# Fitting a nanobody to a helical face of CheA

A surface that mixes glutamates with hydrophobic side chains poses a chemical problem. A binder gains by shielding the greasy groups from water, but pays if it buries the neighbouring carboxylates without giving them partners. This nanobody faced such a site on the chemotaxis protein CheA from Desulfovibrionaceae.

Target sequence: MIPRDHVLEVFIEETMERLDSIEAGLLALEGNNTCDPKLVNSIFRDAHSVKAGANLLKLVNIEMLAHKLENVLEKIRQCELKTSEIVVTASLESVDKLREMIENVEKSEQISIRLHTAMLEMAVKRTLEEQGS

Starting nanobody: QLQLQESGPGLVKPSETLSLTCTVSGGSISSSGGSWSWIRQPPGKGLEWIGHISRRGKPYYNPSLKNRVTISVDTSKNQFSLKLSSVTAADTAVYYCARWDLLLLGFDSRGQGTLVTVSS

Predicted complex (target, then binder):
């Protein structure tokens, strides 16, 4: 029914909107040390939708980075990970990278996500170590 | 549960503008997301996508309708609308409003449809 080319356009538009919402939500978490369950749930659902859309359209690098971000947000949602400054910063950097890939969707498979994956993993590790000390 | 209902004149004269409104209930356009769509089915033919609009007001149109289409959204009234200009008998069809969902690759809500006849 809707042409394939328009499906990609819908994905790009919806993902930019969701990335804007994730960014706004992450900034709200940074300014408030209390974890708001509704806010975290909203950010998680947006990240999940970005991942699912990327999977549907076979955009592997976008899917993988969104999945890593989704996993971090899940740990926060389950109260396993505090919303530390380093976690929020790494998450915001990942949102910026996702935005870059969406803006260049045809070349997104050639854009490396290795740095941002490492930043998210390091932020989680350092935060968990601090929580256990 | 989301419900969509078309409204507007069932008879339009050739060369005039067809105008329909879709009222959304059981949910909010501003909070639900999705692609708020118009589709039509001419007598004895298949479904044709006319266009859709996001809650942010960004429209997308079927190129085959040669820019005769305007779709707009009014989130404060929870409505979206279709204007199709310069109509001819070929525009006689049952018109549906619907919500198209990216993750389902399909329509997850559709109105009952309204017949619009273009008659000279």

Nothing was measured in an assay; all structures and effects on binding were a model's predictions. Each step was compared with the baseline, the best design up to that point.

## CDR3 and CDR2 along the target helix

Step 1 combined K58→T in the binder's CDR2 loop with W100→Y in CDR3. K58 had rested against target E13, and W100 against target I2 and V7. The predicted effect was strongly negative, so the starting design remained the baseline. The variant could not be placed reliably on CheA, and either the lost charge or the smaller ring may have been responsible.

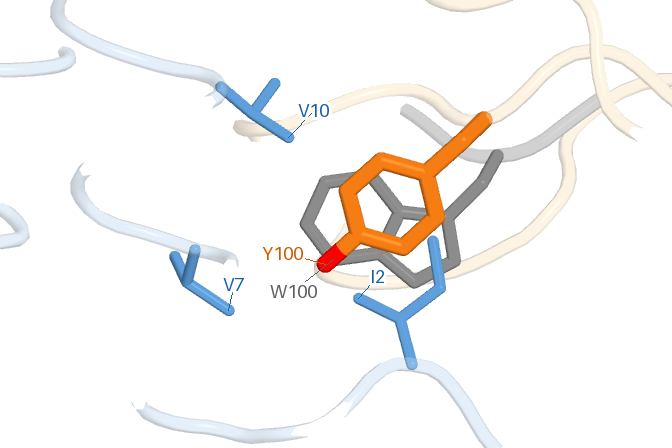
W100→Y beside target I2, V7 and V10, with the old side chain gray, the new one orange and target residues blue. Dashes in these pictures mark polar contacts in a single prediction; the text goes by what most predictions agree on, which may be fewer bonds.

Step 2 made the replacement L102→W, at a CDR3 leucine that lay against target F11. It had a large negative predicted effect, with no dependable binding geometry. The rigid indole may have been too bulky for the space.

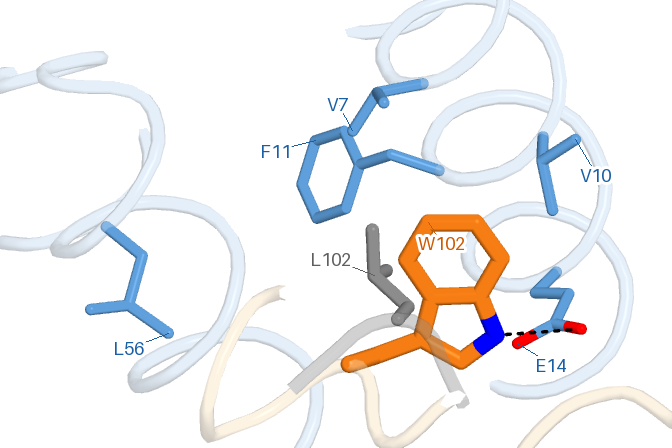
L102→W among target V7, V10, F11, E14 and L56.

In step 3, W100→V changed only the residue covering target I2 and V7. The prediction was sharply negative and the complex uncertain. Valine kept the hydrophobic character but probably could not span both target side chains.

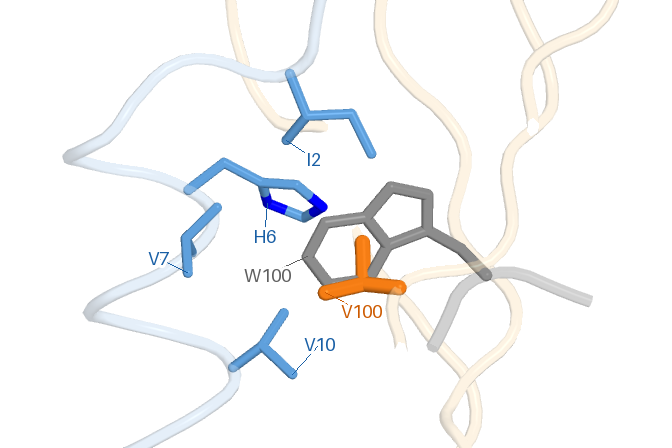
W100→V with target I2, H6, V7 and V10.

Step 4 tried Y60→R in CDR2, where the tyrosine touched target H6 and E9 and hydrogen-bonded to E13. The predicted effect was heavily negative, and no clear pose emerged. Even beside glutamates, a flexible cation was apparently a poor substitute for the flat phenol ring.

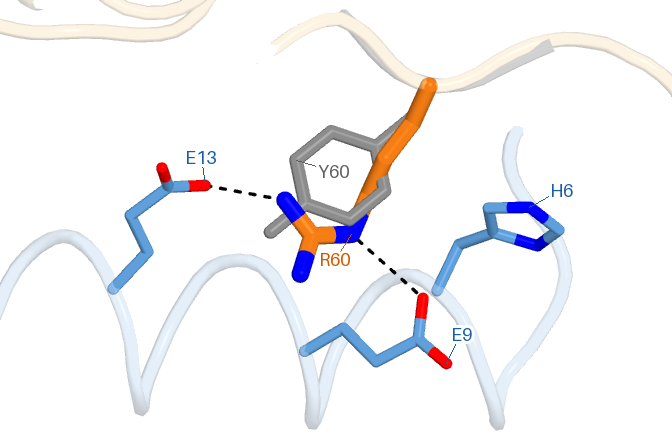
Y60→R near target H6, E9 and E13.

Step 5, L105→G, replaced a CDR3 leucine in contact with target V7 and L56. The predicted effect was negative. The binder's placement was uncertain, but glycine presumably left that nonpolar patch uncovered and may have loosened the loop.

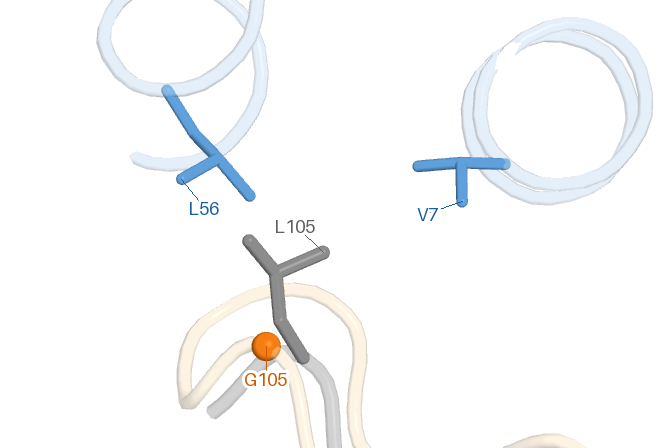
L105→G opposite target V7 and L56.

## Contacts across the three loops

Step 6 paired S35→T in CDR1 with F107→M in CDR3. The serine had only grazed target V10 and E14, while the phenylalanine leaned on target M1. Together they had a strongly negative predicted effect and yielded no trustworthy complex. Crowding by threonine's methyl group and loss of the aromatic ring were both possible causes.

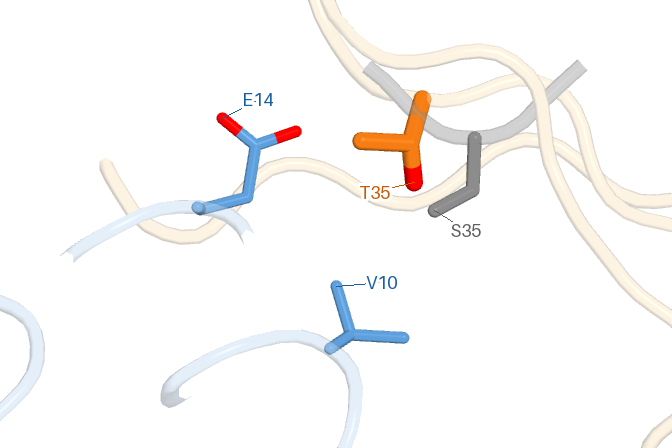
S35→T next to target V10 and E14.

Step 7 introduced R56→L at a CDR2 arginine lying against target E17. The predicted effect was large and negative, leaving the pose unresolved. Leucine could offer a carboxylate neither charge nor hydrogen bonds, which plausibly explained the drop.

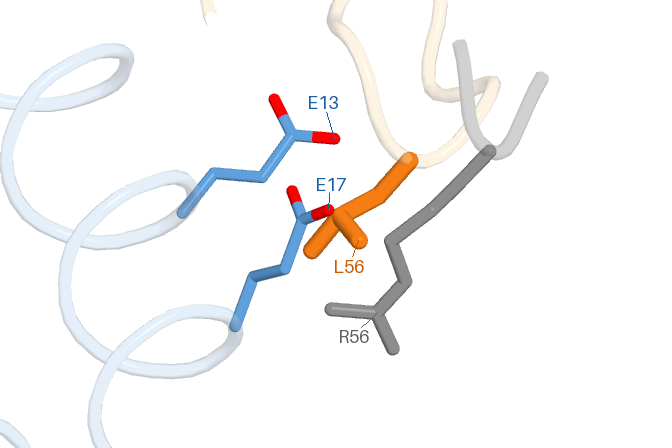
R56→L, overlaid on the earlier design's pose, with target E13 and E17.

Step 8 made K58→S and W100→F, at the lysine beside target E13 and the tryptophan over target I2 and V7. The prediction came out strongly negative, without reliable contacts to inspect. Phenylalanine may have covered too little surface, although its effect could not be separated from losing the lysine.

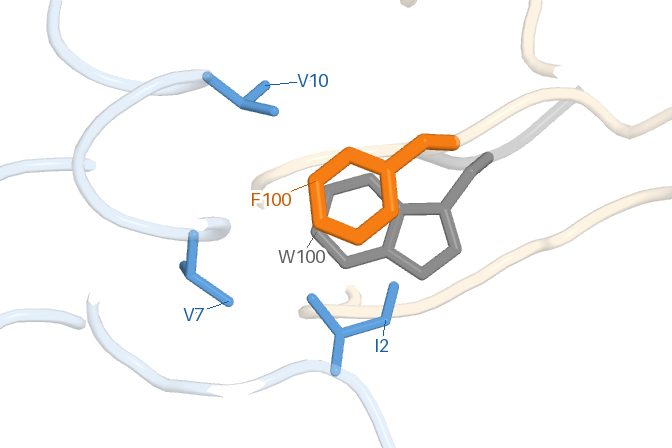
W100→F with target I2, V7 and V10.

In step 9, L102→I exchanged the leucine on target F11 for its isomer. The predicted effect was steeply negative, and the model settled on no convincing arrangement. Since tryptophan had also fared badly, this position seemed to depend on leucine's shape, with its branch one carbon farther from the backbone than isoleucine's.

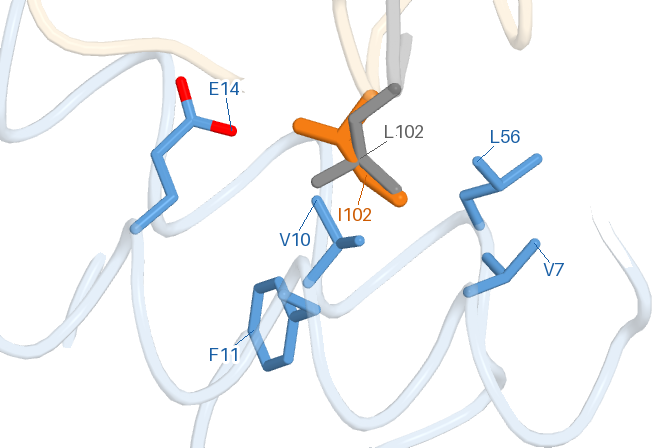
L102→I among target V7, V10, F11, E14 and L56.

Step 10 joined R55→S with W100→Y. Binder R55 had formed a salt bridge from CDR2 to target E17, and W100 had covered target I2 and V7. The pair's predicted effect was strongly negative, and the baseline was still the starting design. No firm pose was available to apportion the loss, though every variant lacking W100 had fallen far behind.

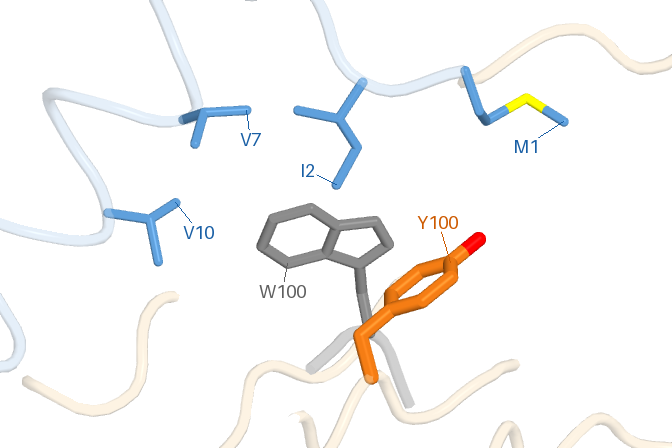
W100→Y, superimposed on the earlier design's pose, with target M1, I2, V7 and V10.

## CDR1 and the charged stretch of the helix

Step 11 combined G33→Y with R55→S. The CDR1 glycine had no persistent target contact, whereas the arginine paired with target E17. The predicted effect was strongly positive, and both replacements entered the baseline.

Binder Y33 lay against target E14 and R18, while S55 made no lasting contact. In CDR3, W100 gained contact with target V10, and L103 with target S49. A tyrosine ring can rest on the methylene groups of long charged side chains, so added packing may have outweighed the lost salt bridge. Neither replacement was tested alone, however.

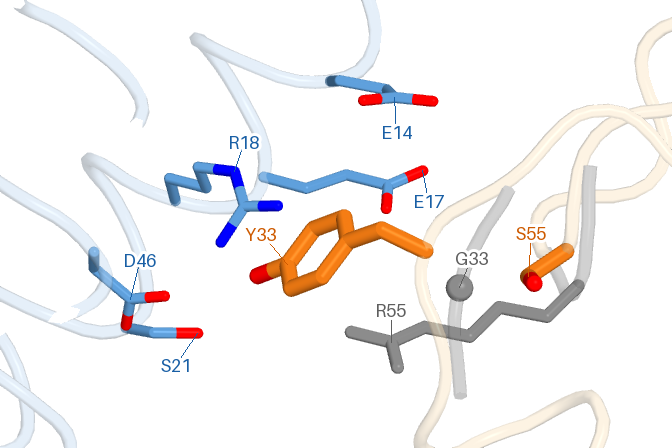
G33→Y and R55→S with target E14, E17, R18, S21 and D46.

Step 12 tried Y33→R and R56→M. The tyrosine had covered target E14 and R18, and binder R56 had both packing and a salt bridge with target E17. A large negative predicted effect left the baseline unchanged. R33 still touched target R18 but brought two positive charges together, M56 touched E17 without the salt bridge, and binder L103 lost target S49. Either electrostatic change could have contributed.

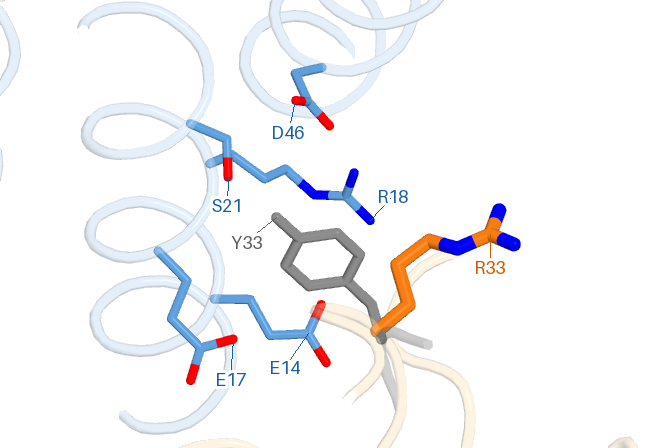
Y33→R near target E14, E17 and R18.

Step 13 made S35→R, at a serine that only brushed target V10 in this baseline. The predicted effect was positive, and R35 was carried forward. The arginine lay along V10 and formed a salt bridge with target E13, apparently matching both halves of the site's chemistry with its hydrocarbon stem and charged tip.

Nearby, binder H52 gained a hydrogen bond to target H6, and K58 a salt bridge to target E13. In exchange, binder S54 lost its hydrogen bond to E13, while W49 and Y60 lost contact with target H6 and E9, respectively.

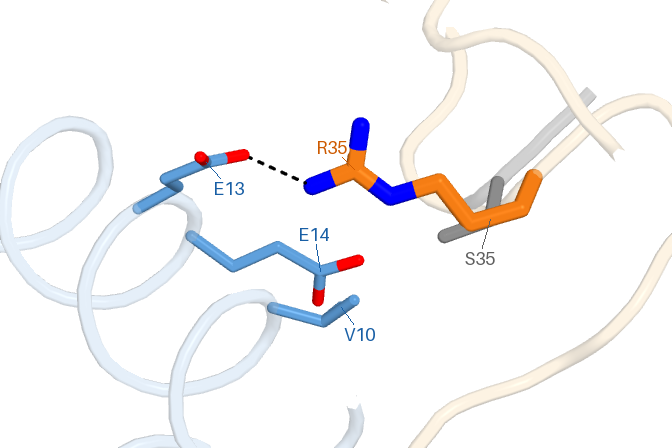
S35→R beside target V10, E13 and E14.

## The CDR1 and CDR2 flanks

Step 14 coupled Y33→D with Y60→L. In the baseline, Y33 spanned target E14, E17 and R18, and Y60 rested on target H6. The predicted effect was strongly negative, and neither replacement was kept.

Binder D33 formed a salt bridge with target R18, as did binder R35 with target E14. L60 touched target H6 and E9, and W49 regained H6. Yet the broad packing at position 33 disappeared, along with the H52 hydrogen bond to target H6 and a salt bridge from K58 to target E9. The new ion pairs apparently could not compensate for removing both rings.

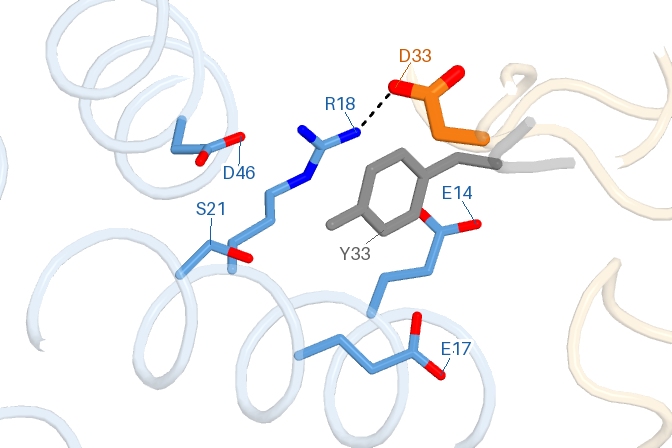
Y33→D near target E14, E17 and R18.

Step 15 changed only the tyrosine on target H6, with Y60→N. Its predicted effect was large and negative, so Y60 stayed. Asparagine still touched H6, but binder H52 and K58 again lost their links to target H6 and E9. Taken with the arginine and leucine variants, this suggested that tyrosine helped hold its neighbours in position.

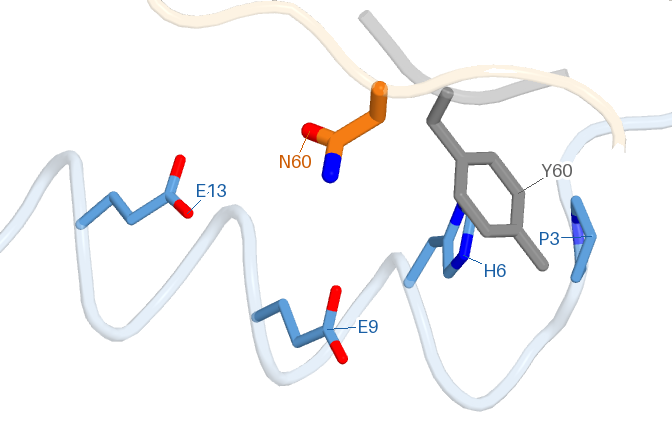
Y60→N with target P3, H6, E9 and E13.

Step 16 applied S55→K to a CDR2 serine with no regular partner on the target. The predicted effect was positive, and the lysine joined the baseline. K55 formed a salt bridge with target E17, probably because it had the reach and charge that serine lacked. The starting arginine had made the same pairing, but the two were never compared directly.

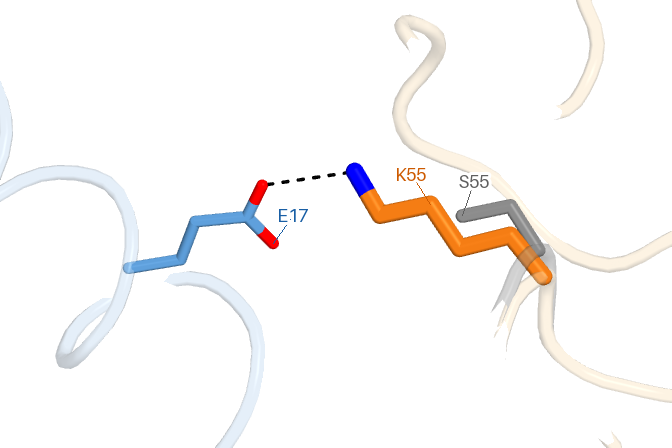
S55→K facing target E17.

## The whole interface

The best design carried G33→Y, S35→R and R55→K relative to the start. Their combined predicted effect was strongly positive, and the interface was modelled with confidence.

Best design: QLQLQESGPGLVKPSETLSLTCTVSGGSISSSYGRWSWIRQPPGKGLEWIGHISKRGKPYYNPSLKNRVTISVDTSKNQFSLKLSSVTAADTAVYYCARWDLLLLGFDSRGQGTLVTVSS

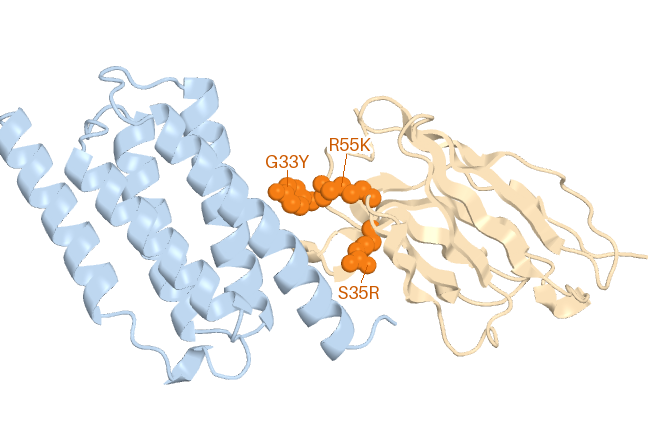
The whole final complex, with the target pale blue, the binder pale orange and side chains that differ from the start as orange spheres.

On the hydrophobic patch, the predictions favored closely fitted CDR3 side chains: a broad W100 over target I2 and V7, L102 against target V10 and F11, and L105 on target V7 and L56. Along the acidic stretch, they favored long cations, with binder R35 and K58 reaching target E13, K58 also reaching E9, and K55 and R56 sharing E17. Binder tyrosines suited the flanks, with Y33 across target E14, E17 and R18, and Y60 on target P3 and H6.

The predictions argued against shrinking binder W100 or L105, reshaping L102, making R56 nonpolar, or trading either tyrosine for a charged or smaller residue. Overall, they favored adding positive charge where a short side chain left a target glutamate within reach, while keeping the rings and leucines that already supplied the packing.